Refining an antibody Fv against the Elf-3 PNT domain

The target is the PNT domain of human ETS-related transcription factor Elf-3: NPQMSLEGTEKASWLGEQPQFWSKTQVLDWISYQVEKNKYDASAIDFSRCDMDGATLCNCALEELRLVFGPLGDQLHAQLRDLTSSS

The starting Fv, with VH and VL each numbered sequentially: VH: QVQLQQWGAGLLKPSETLSLTCAVYGGSFSDNVWSWIRQPPGKGLEWIGEIFPSGRAYYNPSLKSRVTMSVDTSKNQFSLKVSSVTAADTAVYFCARITYEGSAMDVWGKGTTVTVSS VL: QSVLTQPPSASGTPGQRVSISCSGSSSKTVIHLVWWYQQLPGTAPKLLIFRSSNRPSGVPDRFSGSKSGTSASLAISGLRSEDEADYYCAAVLGFFGSWVFGTGTKVTVL

Co-folded model of the target and the binder:
């Protein structure tokens, strides 16, 4: 993953796994990646609400993601659909 | 400019079901999340739950087994039911709007005093 | 079992600055974002601060919120008699819909 520094940092922990099977740590890593990738203001996100596993995340409706993540919620929803569809 | 008007029976006996309704004026019902909060006499605020216009609801875990919320989008209303009430359910009950921007309870109803007596 | 702890009271004279703290019950509980509500006697709460430091339209700039490490703070500068009220912090702890209100602080203007 070229967007995650491979020099002295962990590889993206969620790669190679279907989102519904992600652990809580993998969900948080993925959300953090999406925040950085989309240049979203991390201070606007309530990371206290991100204590969920992949199964829970995949069951979120768009309206729920919008409540927690604001405009980023639309992007997260679309990315999750892409990841589950193309596998 | 959004205004909330709430009503329901204010005096209940133990074991009865509390039923409150909140009507939304001057705003979009389907663009917001709706909530109920209560405040026992002389005590702090306790969140009861929230409901999306879709009908999907989330409740305070301590109350979840006795609480049901619902929406009536044709009337721009949402409702609260609390079953098997006891004296511990005596409180002022408020309805409120939760905005997607800010994720905040930014508009509140005036409150309904509910007393559970013998 | 998370509780948001506030001092039970705070006081000041007109013109002074009053600060109210809000913190989790455990040193390992990190509060990321905090909301503040003002409740004047006999009225419904009113949103004062959202997402730790943002003021909604109509809230005077003498109300400010901040967060440092594991705790959050509300400051009222230029204290006025109309600021005499109860103040509650709030946060969402855990997954969706777990709002927790702080224990409340009664502000008295002397």
């Amino acid at each position: 993953n070229p967007q995650m520094s491979l020099e002295g940092t962990e590889k993206a922990s969620w790669l190679g796994e279907q989102p519904q099977f992600w652990s809580k740590t993998q969900v948080l890593d993925w959300i953090s990646y999406q925040v950085e990738k989309n240049k979203y203001d991390a201070s606007a996100i309530d990371f206290s609400r991100c204590d969920m596993d992949g199964a829970t995340l995949c069951n979120c409706a768009l309206e729920e993601l919008r409540l927690v993540f604001g405009p980023l919620g639309d992007q997260l929803h679309a990315q999750l659909r892409d990841l589950t569809s193309s596998s | 400019q959004v205004q909330l008007q709430q009503w329901g029976a204010g005096l209940l006996k133990p074991s009865e079901t509390l039923s409150l309704t909140c009507a939304v004026y001057g705003g979009s019902f389907s663009d917001n999340v709706w909530s109920w909060i209560r405040q026992p006499p002389g005590k702090g605020l306790e969140w009861i739950g929230e409901i999306f216009p879709s009908g999907r609801a989330y409740y305070n875990p301590s109350l979840k087994s006795r609480v049901t919320m619902s929406v009536d989008t044709s009337k721009n209303q949402f409702s609260l039911k609390v079953s098997s009430v006891t004296a511990a359910d005596t409180a002022v009950y408020f309805c409120a709007r939760i905005t997607y921007e800010g994720s905040a309870m930014d508009v509140w109803g005036k409150g309904t005093t509910v007393t559970v007596s013998s | 079992q998370s509780v948001l702890t506030q001092p039970p009271s705070a006081s000041g004279t007109p013109g002074q600055r009053v600060s109210i703290s809000c913190s989790g019950s455990s040193s390992k509980t990190v509060i990321h974002l905090v909301w503040w509500y003002q409740q004047l006697p006999g009225t419904a709460p009113k949103l004062l601060i959202f997402r730790s430091s943002n003021r909604p339209s109509g809230v005077p700039d003498r109300f400010s919120g901040s967060k440092s490490g594991t705790s959050a703070s509300l400051a009222i500068s230029g204290l006025r008699s109309e600021d005499e009220a109860d103040y509650y912090c709030a946060a969402v702890l855990g997954f969706f819909g777990s709002w927790v209100f702080g224990t409340g602080t009664k502000v008295t203007v002397l």

All structures and effects on binding described here are computed estimates, and none has been tested by experiment.

Trial 1. What does VH p.Tyr58His/VH p.Ser103Arg/VL p.His32Ser do to the starting design? Prediction: It ranks higher and becomes the baseline. VH His58 keeps the tyrosine's hydrogen bond to target Glu64. VH Arg103 and VL Ser32 lose their predecessors' bonds to the target backbone but still touch target Leu67 and Asp46, respectively. Elsewhere, VL Arg51 gains a hydrogen bond to the backbone of target Ala44, and VL Phe95 reaches target Cys50 and Val68. These gains may outweigh the losses, though no single replacement can be credited.

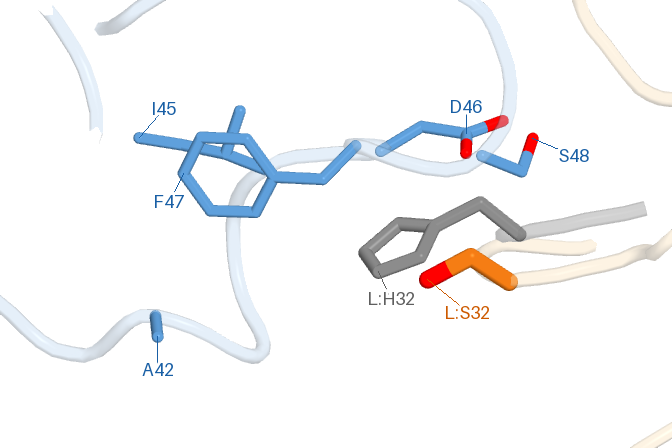
VL p.His32Ser near target Ile45, Asp46 and Phe47, with the old side chain gray, the new one orange and target residues blue. Dashes in these pictures mark polar contacts in a single prediction; some don't hold up in repeat predictions, and the text doesn't count them.

Trial 2. How does VH p.Pro53Gly/VL p.Leu33His/VL p.Val92Ala compare? Prediction: It ranks about level, and the baseline stays. VL His33 remains against target Asp46 and adds a hydrogen bond to the backbone of target Ser43, which a leucine side chain cannot make. VL Ala92 meets target Arg49, while VH position 53 has no lasting contact. The pose shifts, creating salt bridges but undoing the bond between VL Arg51 and target Ala44, so gains and losses may cancel.

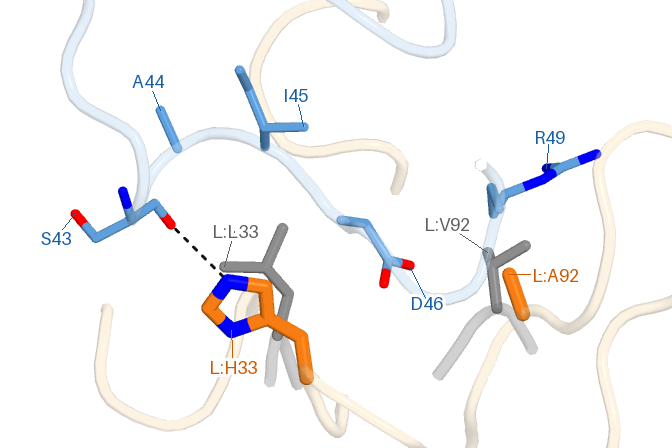
VL p.Leu33His/VL p.Val92Ala with target Ser43, Asp46 and Arg49.

Trial 3. What follows from VH p.His58Asp/VL p.Ser32Lys/VL p.Leu33Arg? Prediction: The set is computed to be strongly unfavorable and is dropped. No reliable pose emerges, so the new contacts are unknown. VH His58 hydrogen-bonds to target Glu64 in the baseline, and an aspartate could repel that acid. The long VL lysine and arginine may also fit poorly beside target Asp46, despite complementing its charge.

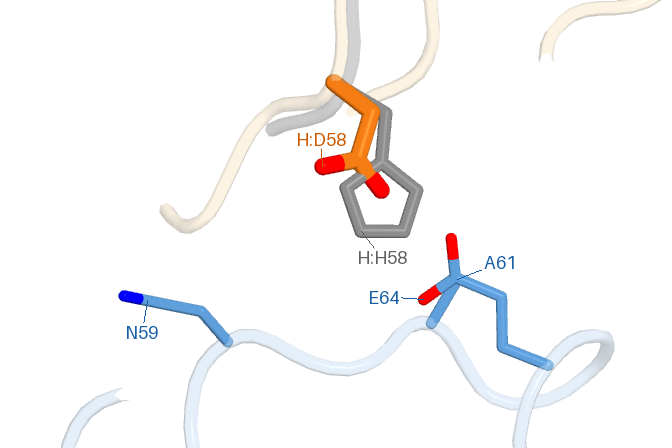
VH p.His58Asp near target Asn59, Ala61 and Glu64, with the old binder overlaid on the new pose.

Trial 4. Where does VH p.Phe52Lys/VL p.Ser32Asn/VL p.Arg51Thr/VL p.Phe95Trp land? Prediction: It ranks far lower and is discarded. Its placement on the target is uncertain. In the baseline, VH Phe52 lies against target Glu63, Glu64 and Leu67, and VL Phe95 sits among nonpolar target residues including Met52, Val68 and Phe69. Removing one ring and enlarging the other could disturb both patches, although the other replacements may contribute.

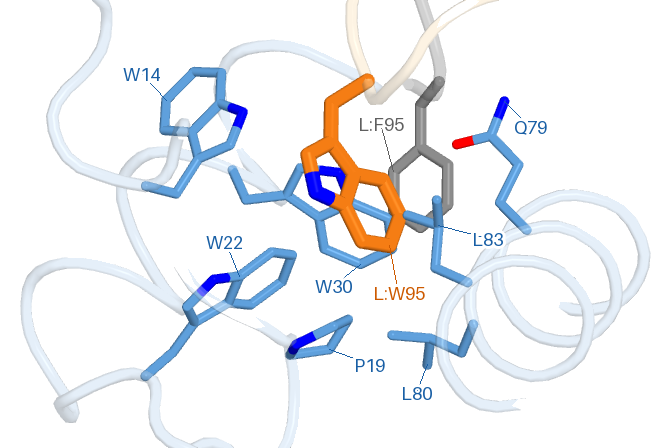
VL p.Phe95Trp near target Trp14, Trp22, Trp30 and Leu80, with the old binder overlaid on the new pose.

Trial 5. What is the effect of VH p.Gly102Ile/VL p.Leu33His/VL p.Val92Ala/VL p.Phe95Pro? Prediction: The design is superior by the score and becomes the baseline. VL Pro95 gives up most of the phenylalanine's nonpolar contacts, keeping target Met52, while its backbone accepts a hydrogen bond from target Arg49. The VL Ala92 backbone bonds to target Ser48. VL His33, VH Arg103 and VL Ser32 bond to the target backbone at Ser43, Ala44 and Phe47, respectively, and VH Ile102 makes no stable contact. Smaller side chains and proline's rigidity may help seat the CDR-L3 backbone. VL His33 and Ala92 bring no net gain in trial 2, so the combination seems to matter.

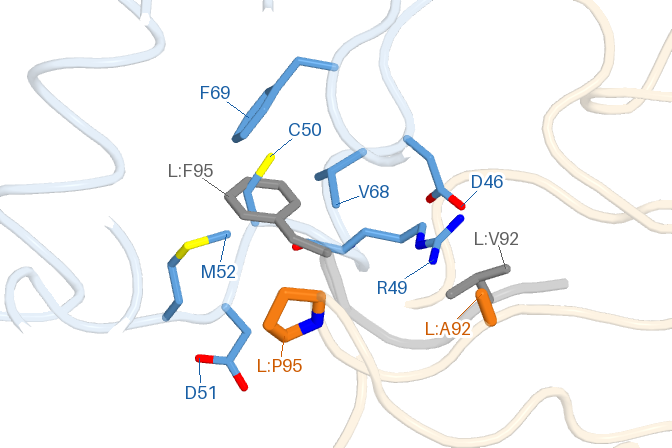
VL p.Phe95Pro/VL p.Val92Ala with target Arg49, Met52, Val68 and Phe69.

Trial 6. How does VH p.Glu50Tyr/VL p.Ser32Lys/VL p.Gly94Glu fare? Prediction: It ranks far lower and is not kept. VL Gly94 pairs backbone to backbone with target Ser48, whereas glutamate loses that bond and only grazes target Arg49. VL Lys32 bonds to the target backbone at Ser43 instead of Phe47. VH Tyr50 gains contact with target Leu67, but VH Arg103 releases target Ala44 and Gly70. One possible explanation is that CDR-L3 needs a shape that glycine adopts most easily.

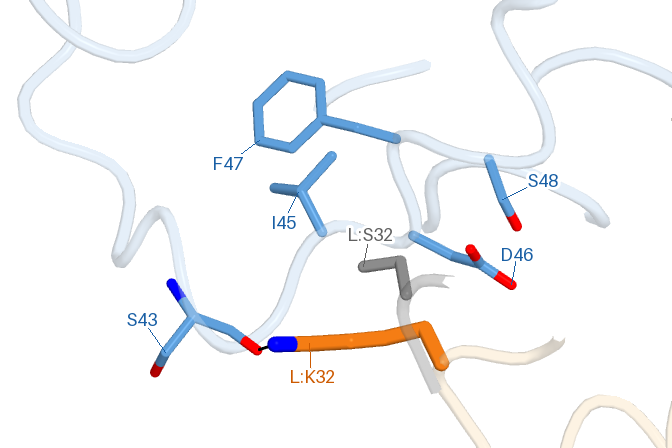
VL p.Ser32Lys beside target Ser43, Asp46, Phe47 and Ser48.

Trial 7. What comes of VH p.Glu101Asp/VL p.Ser52Asn/VL p.Asn54Gln/VL p.Ser98Thr? Prediction: The set is computed to be roughly neutral, leaving the baseline in place. None of these positions holds a lasting target contact before or after. Indirect changes run both ways: VL His33 picks up target Ala44 and VL Phe96 trades target Glu64 for Thr56, while VL Ser32 loses its bond to target Phe47.

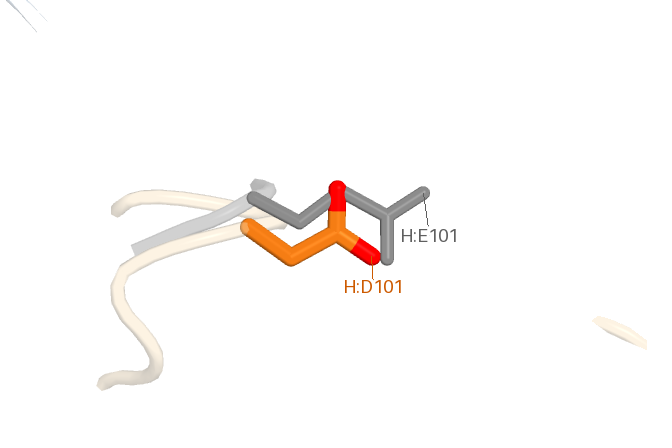
VH p.Glu101Asp, with no target residue near enough to draw.

Trial 8. How does VH p.Arg103Ser/VL p.Ser32His/VL p.His33Asn/VL p.Pro95Phe affect the ranking? Prediction: The design is inferior by the score and is set aside. Hydrogen bonds to target Ser43, Ala44, Phe47 and Arg49 disappear, although VH Ser103 makes one to the backbone of target Leu67. VL Phe95 reaches target Cys60 and Val68 as VL Phe96 leaves Cys60. The added ring apparently fails to repay the lost polar contacts.

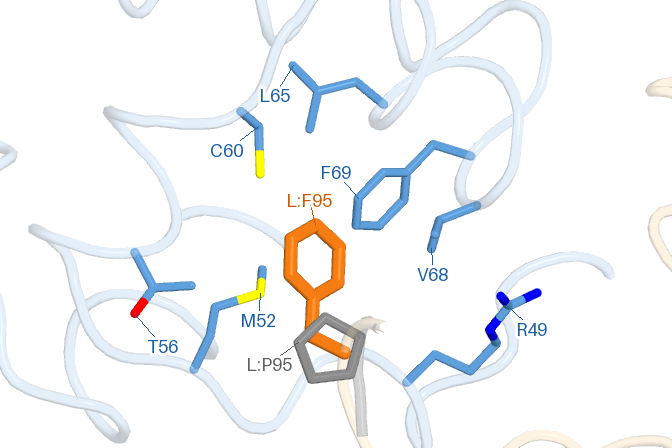
VL p.Pro95Phe among target Arg49, Met52, Cys60 and Val68.

Trial 9. What about VL p.His33Leu/VL p.Ser53Asn/VL p.Pro95Phe? Prediction: It ranks slightly lower, so the baseline holds. VL Leu33 still touches target Asp46 but loses the bond to target Ser43. VL Phe95 lacks the proline's bond to target Arg49 and again takes over target Cys60 from VL Phe96. VL position 53 has no steady contact. The small penalty suggests that nonpolar packing makes up much of the difference.

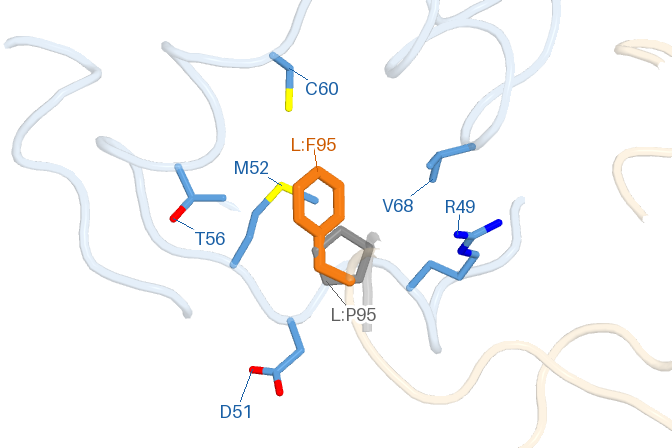
VL p.Pro95Phe near target Arg49, Met52, Thr56 and Cys60.

Trial 10. What happens with VH p.His58Asn/VH p.Ile98Lys/VL p.His33Tyr/VL p.Pro95Glu? Prediction: The set is computed to be highly unfavorable and is dropped. The pose is too uncertain to show new contacts. The replacements put existing bonds to target Glu64, Ser43 and Arg49 at risk. They also introduce charges at positions that lie near target Leu67 and Met52 in the baseline, where shedding water could be costly.

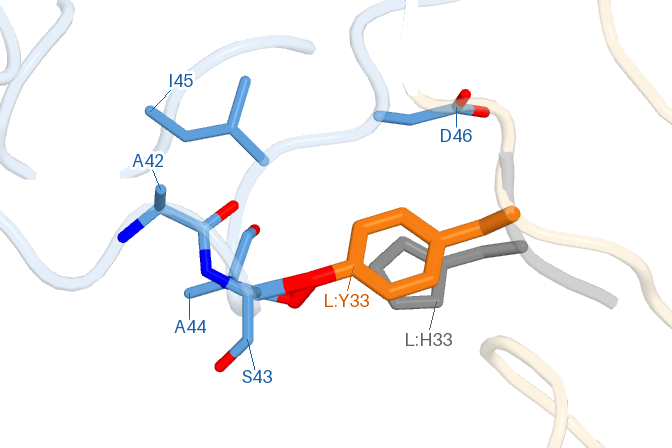
VL p.His33Tyr beside target Ser43, Ala44, Ile45 and Asp46.

Trial 11. Where does VH p.Glu101Asp/VL p.Ser52Asn/VL p.Asn54Gln rank? Prediction: It ranks slightly higher and becomes the baseline. The replaced positions still make no stable contact, and VL His33 again gains target Ala44. This is trial 7 without VL p.Ser98Thr and without that trial's contact losses, hinting that the threonine carries a small cost. The contacts do little to explain the benefit itself.

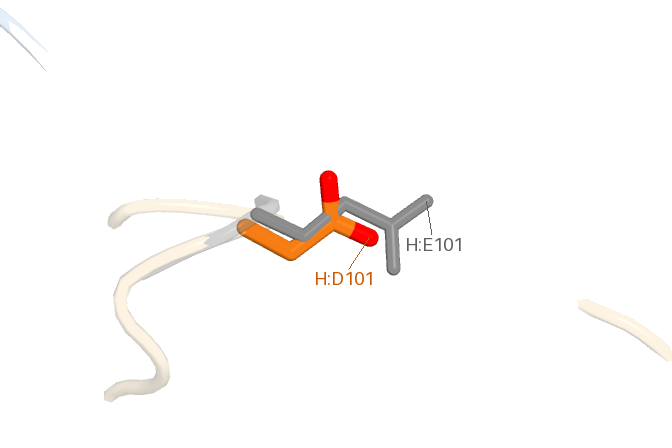
VH p.Glu101Asp, with no target residue within drawing distance.

Trial 12. What results from VH p.His58Tyr/VH p.Arg103Ser/VL p.His33Asn/VL p.Pro95Phe? Prediction: The design is far inferior by the score and is discarded. VH Tyr58 preserves the bond to target Glu64, but VH Ser103 exchanges bonds to the target backbone at Ala44 and Val68 for one at Leu67. VL Asn33 only brushes the stretch that histidine holds, and VL Phe95 loses the bond to target Arg49. As in trial 8, loosening several attachments together probably accounts for the drop.

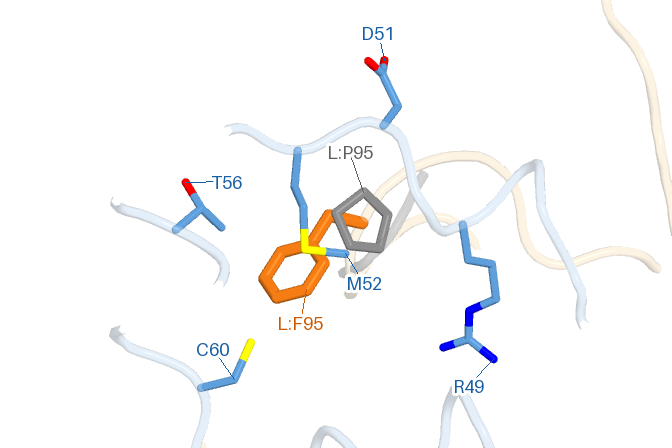
VL p.Pro95Phe with target Arg49, Asp51, Met52, Thr56 and Cys60.

Trial 13. How does VH p.Ala104Gly/VL p.Ser53Lys/VL p.Ser98Thr perform? Prediction: It is about equal by the score and is not carried forward. None of these residues, old or new, engages the target consistently. Target Arg49 loses its hydrogen bond to the backbone of VL Pro95 and finds those of VL Phe96 and VH Arg103 instead, apparently an even exchange.

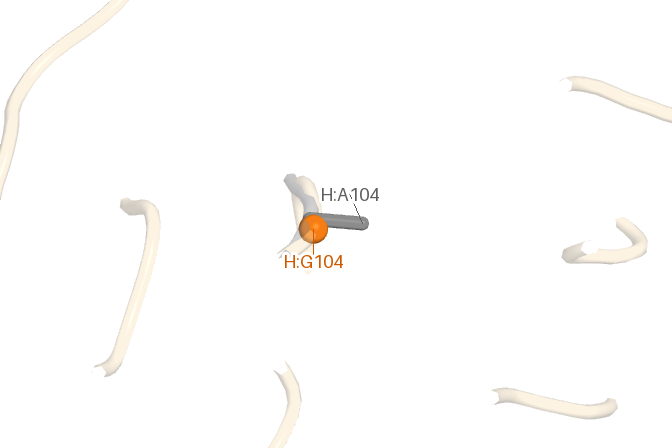
VH p.Ala104Gly, with no target residue close enough to appear.

Trial 14. What does VH p.Phe52Arg/VH p.Arg56Phe/VL p.His33Arg/VL p.Phe96Trp bring? Prediction: It ranks far lower, and the baseline stands. No dependable pose is found, so the reasons are tentative. Phenylalanine cannot reproduce the salt bridge between VH Arg56 and target Glu64, and VH position 52 again loses its ring, as in trial 4. Tryptophan may also crowd the spot where VL Phe96 meets target Cys60 and Val68.

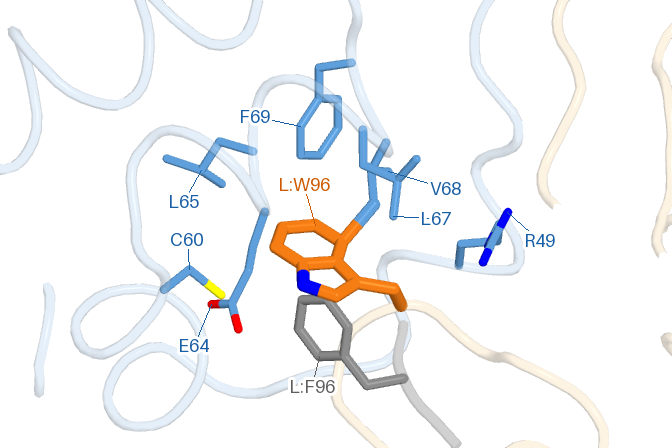
VL p.Phe96Trp among target Cys60, Glu64, Leu67 and Val68.

Trial 15. How does VL p.Ser53Asn/VL p.Ala92Val/VL p.Pro95Phe compare? Prediction: The set is computed to be unfavorable and is not kept. Here VL Phe95 retains backbone bonding to target Arg49 and nestles against target Met52, Cys60, Val68 and Phe69. However, VL Val92 lacks the alanine's bond to target Ser48, VL Ser32 loses its bond to target Phe47, and VH Arg103 shifts its bond from target Val68 to Leu67. Extra bulk in CDR-L3 may improve local packing at the expense of neighboring contacts.

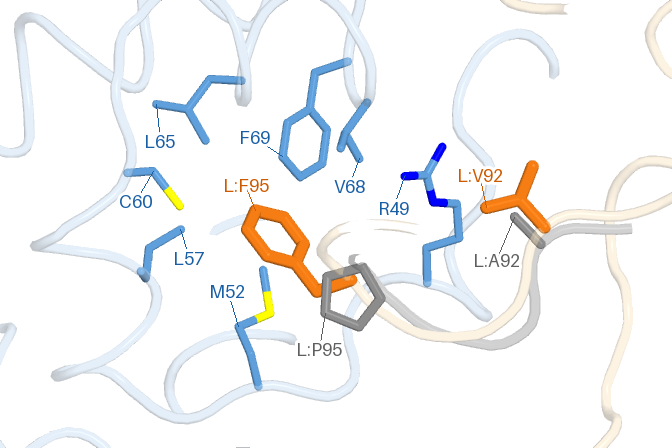
VL p.Pro95Phe/VL p.Ala92Val with target Arg49, Met52, Cys60, Val68 and Phe69.

Trial 16. What is the outcome of VH p.Arg103Tyr/VL p.Val30His/VL p.Ala92Glu? Prediction: It ranks far lower and is dropped. VL Glu92 forms a salt bridge with target Arg49, VH Tyr103 hydrogen-bonds to the same residue, and the VL His30 backbone bonds to target Ser48. Lost are the bonds from VH Arg103 to target Ala44 and Val68, and from VL Ser32, Ala92 and Pro95 to target Phe47, Ser48 and Arg49. That network seems to be worth more than the new charge pair.

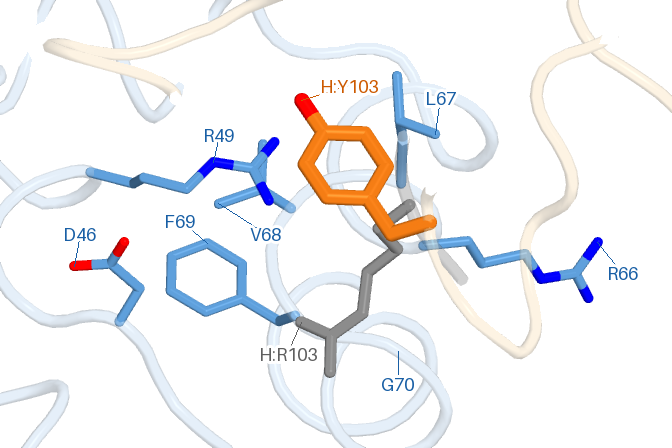
VH p.Arg103Tyr near target Arg49, Leu67, Val68 and Gly70.

The best design overall comes from trial 11, combines the replacements of trials 1, 5 and 11, and ranks far higher than the start: VH: QVQLQQWGAGLLKPSETLSLTCAVYGGSFSDNVWSWIRQPPGKGLEWIGEIFPSGRAHYNPSLKSRVTMSVDTSKNQFSLKVSSVTAADTAVYFCARITYDIRAMDVWGKGTTVTVSS VL: QSVLTQPPSASGTPGQRVSISCSGSSSKTVISHVWWYQQLPGTAPKLLIFRNSQRPSGVPDRFSGSKSGTSASLAISGLRSEDEADYYCAAALGPFGSWVFGTGTKVTVL

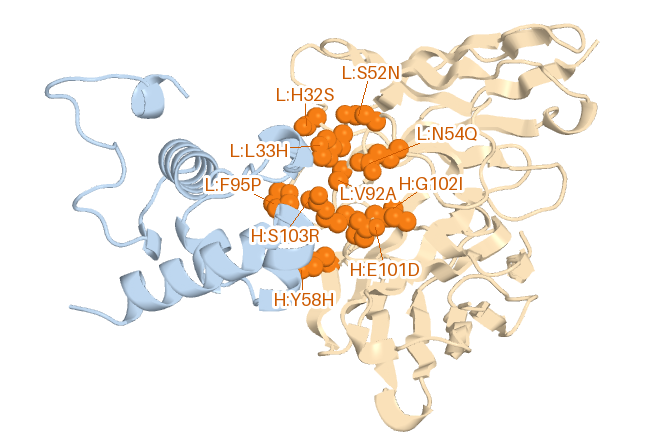
The final complex, with the target pale blue, the binder pale orange and side chains that differ from the start as orange spheres.

The predictions favor a binder that holds two neighboring parts of Elf-3. Along the target helix containing Glu63, Glu64 and Leu67, they favor aromatic packing flanked by polar partners for the acids. VH Phe52, VH Tyr100 and VL Phe96 supply the rings. VH Ser54 hydrogen-bonds to target Glu63, while target Glu64 takes a salt bridge from VH Arg56 and a hydrogen bond from VH His58. VH Ser54 and Tyr100 are never varied, so their value is inferred from contacts alone.

Along target Ser43 to Arg49, the predictions favor hydrogen bonds involving backbone atoms. These come from a small polar VL Ser32, a hydrogen-bonding ring at VL His33, the long reach of VH Arg103, and a compact CDR-L3 with VL Ala92, Gly94 and Pro95. Every set that restores VL Phe95 ranks lower, although that replacement is never tested alone.

The predictions disfavor sets that remove the VH Phe52 ring, put an acid near target Glu64, place long basic side chains at VL 32 or 33, or introduce glutamate at VL 92, 94 or 95. Since these replacements come in groups, their individual costs remain uncertain. Across the trials, preserving the backbone hydrogen bonds tends to serve predicted binding better than adding bulk or another salt bridge.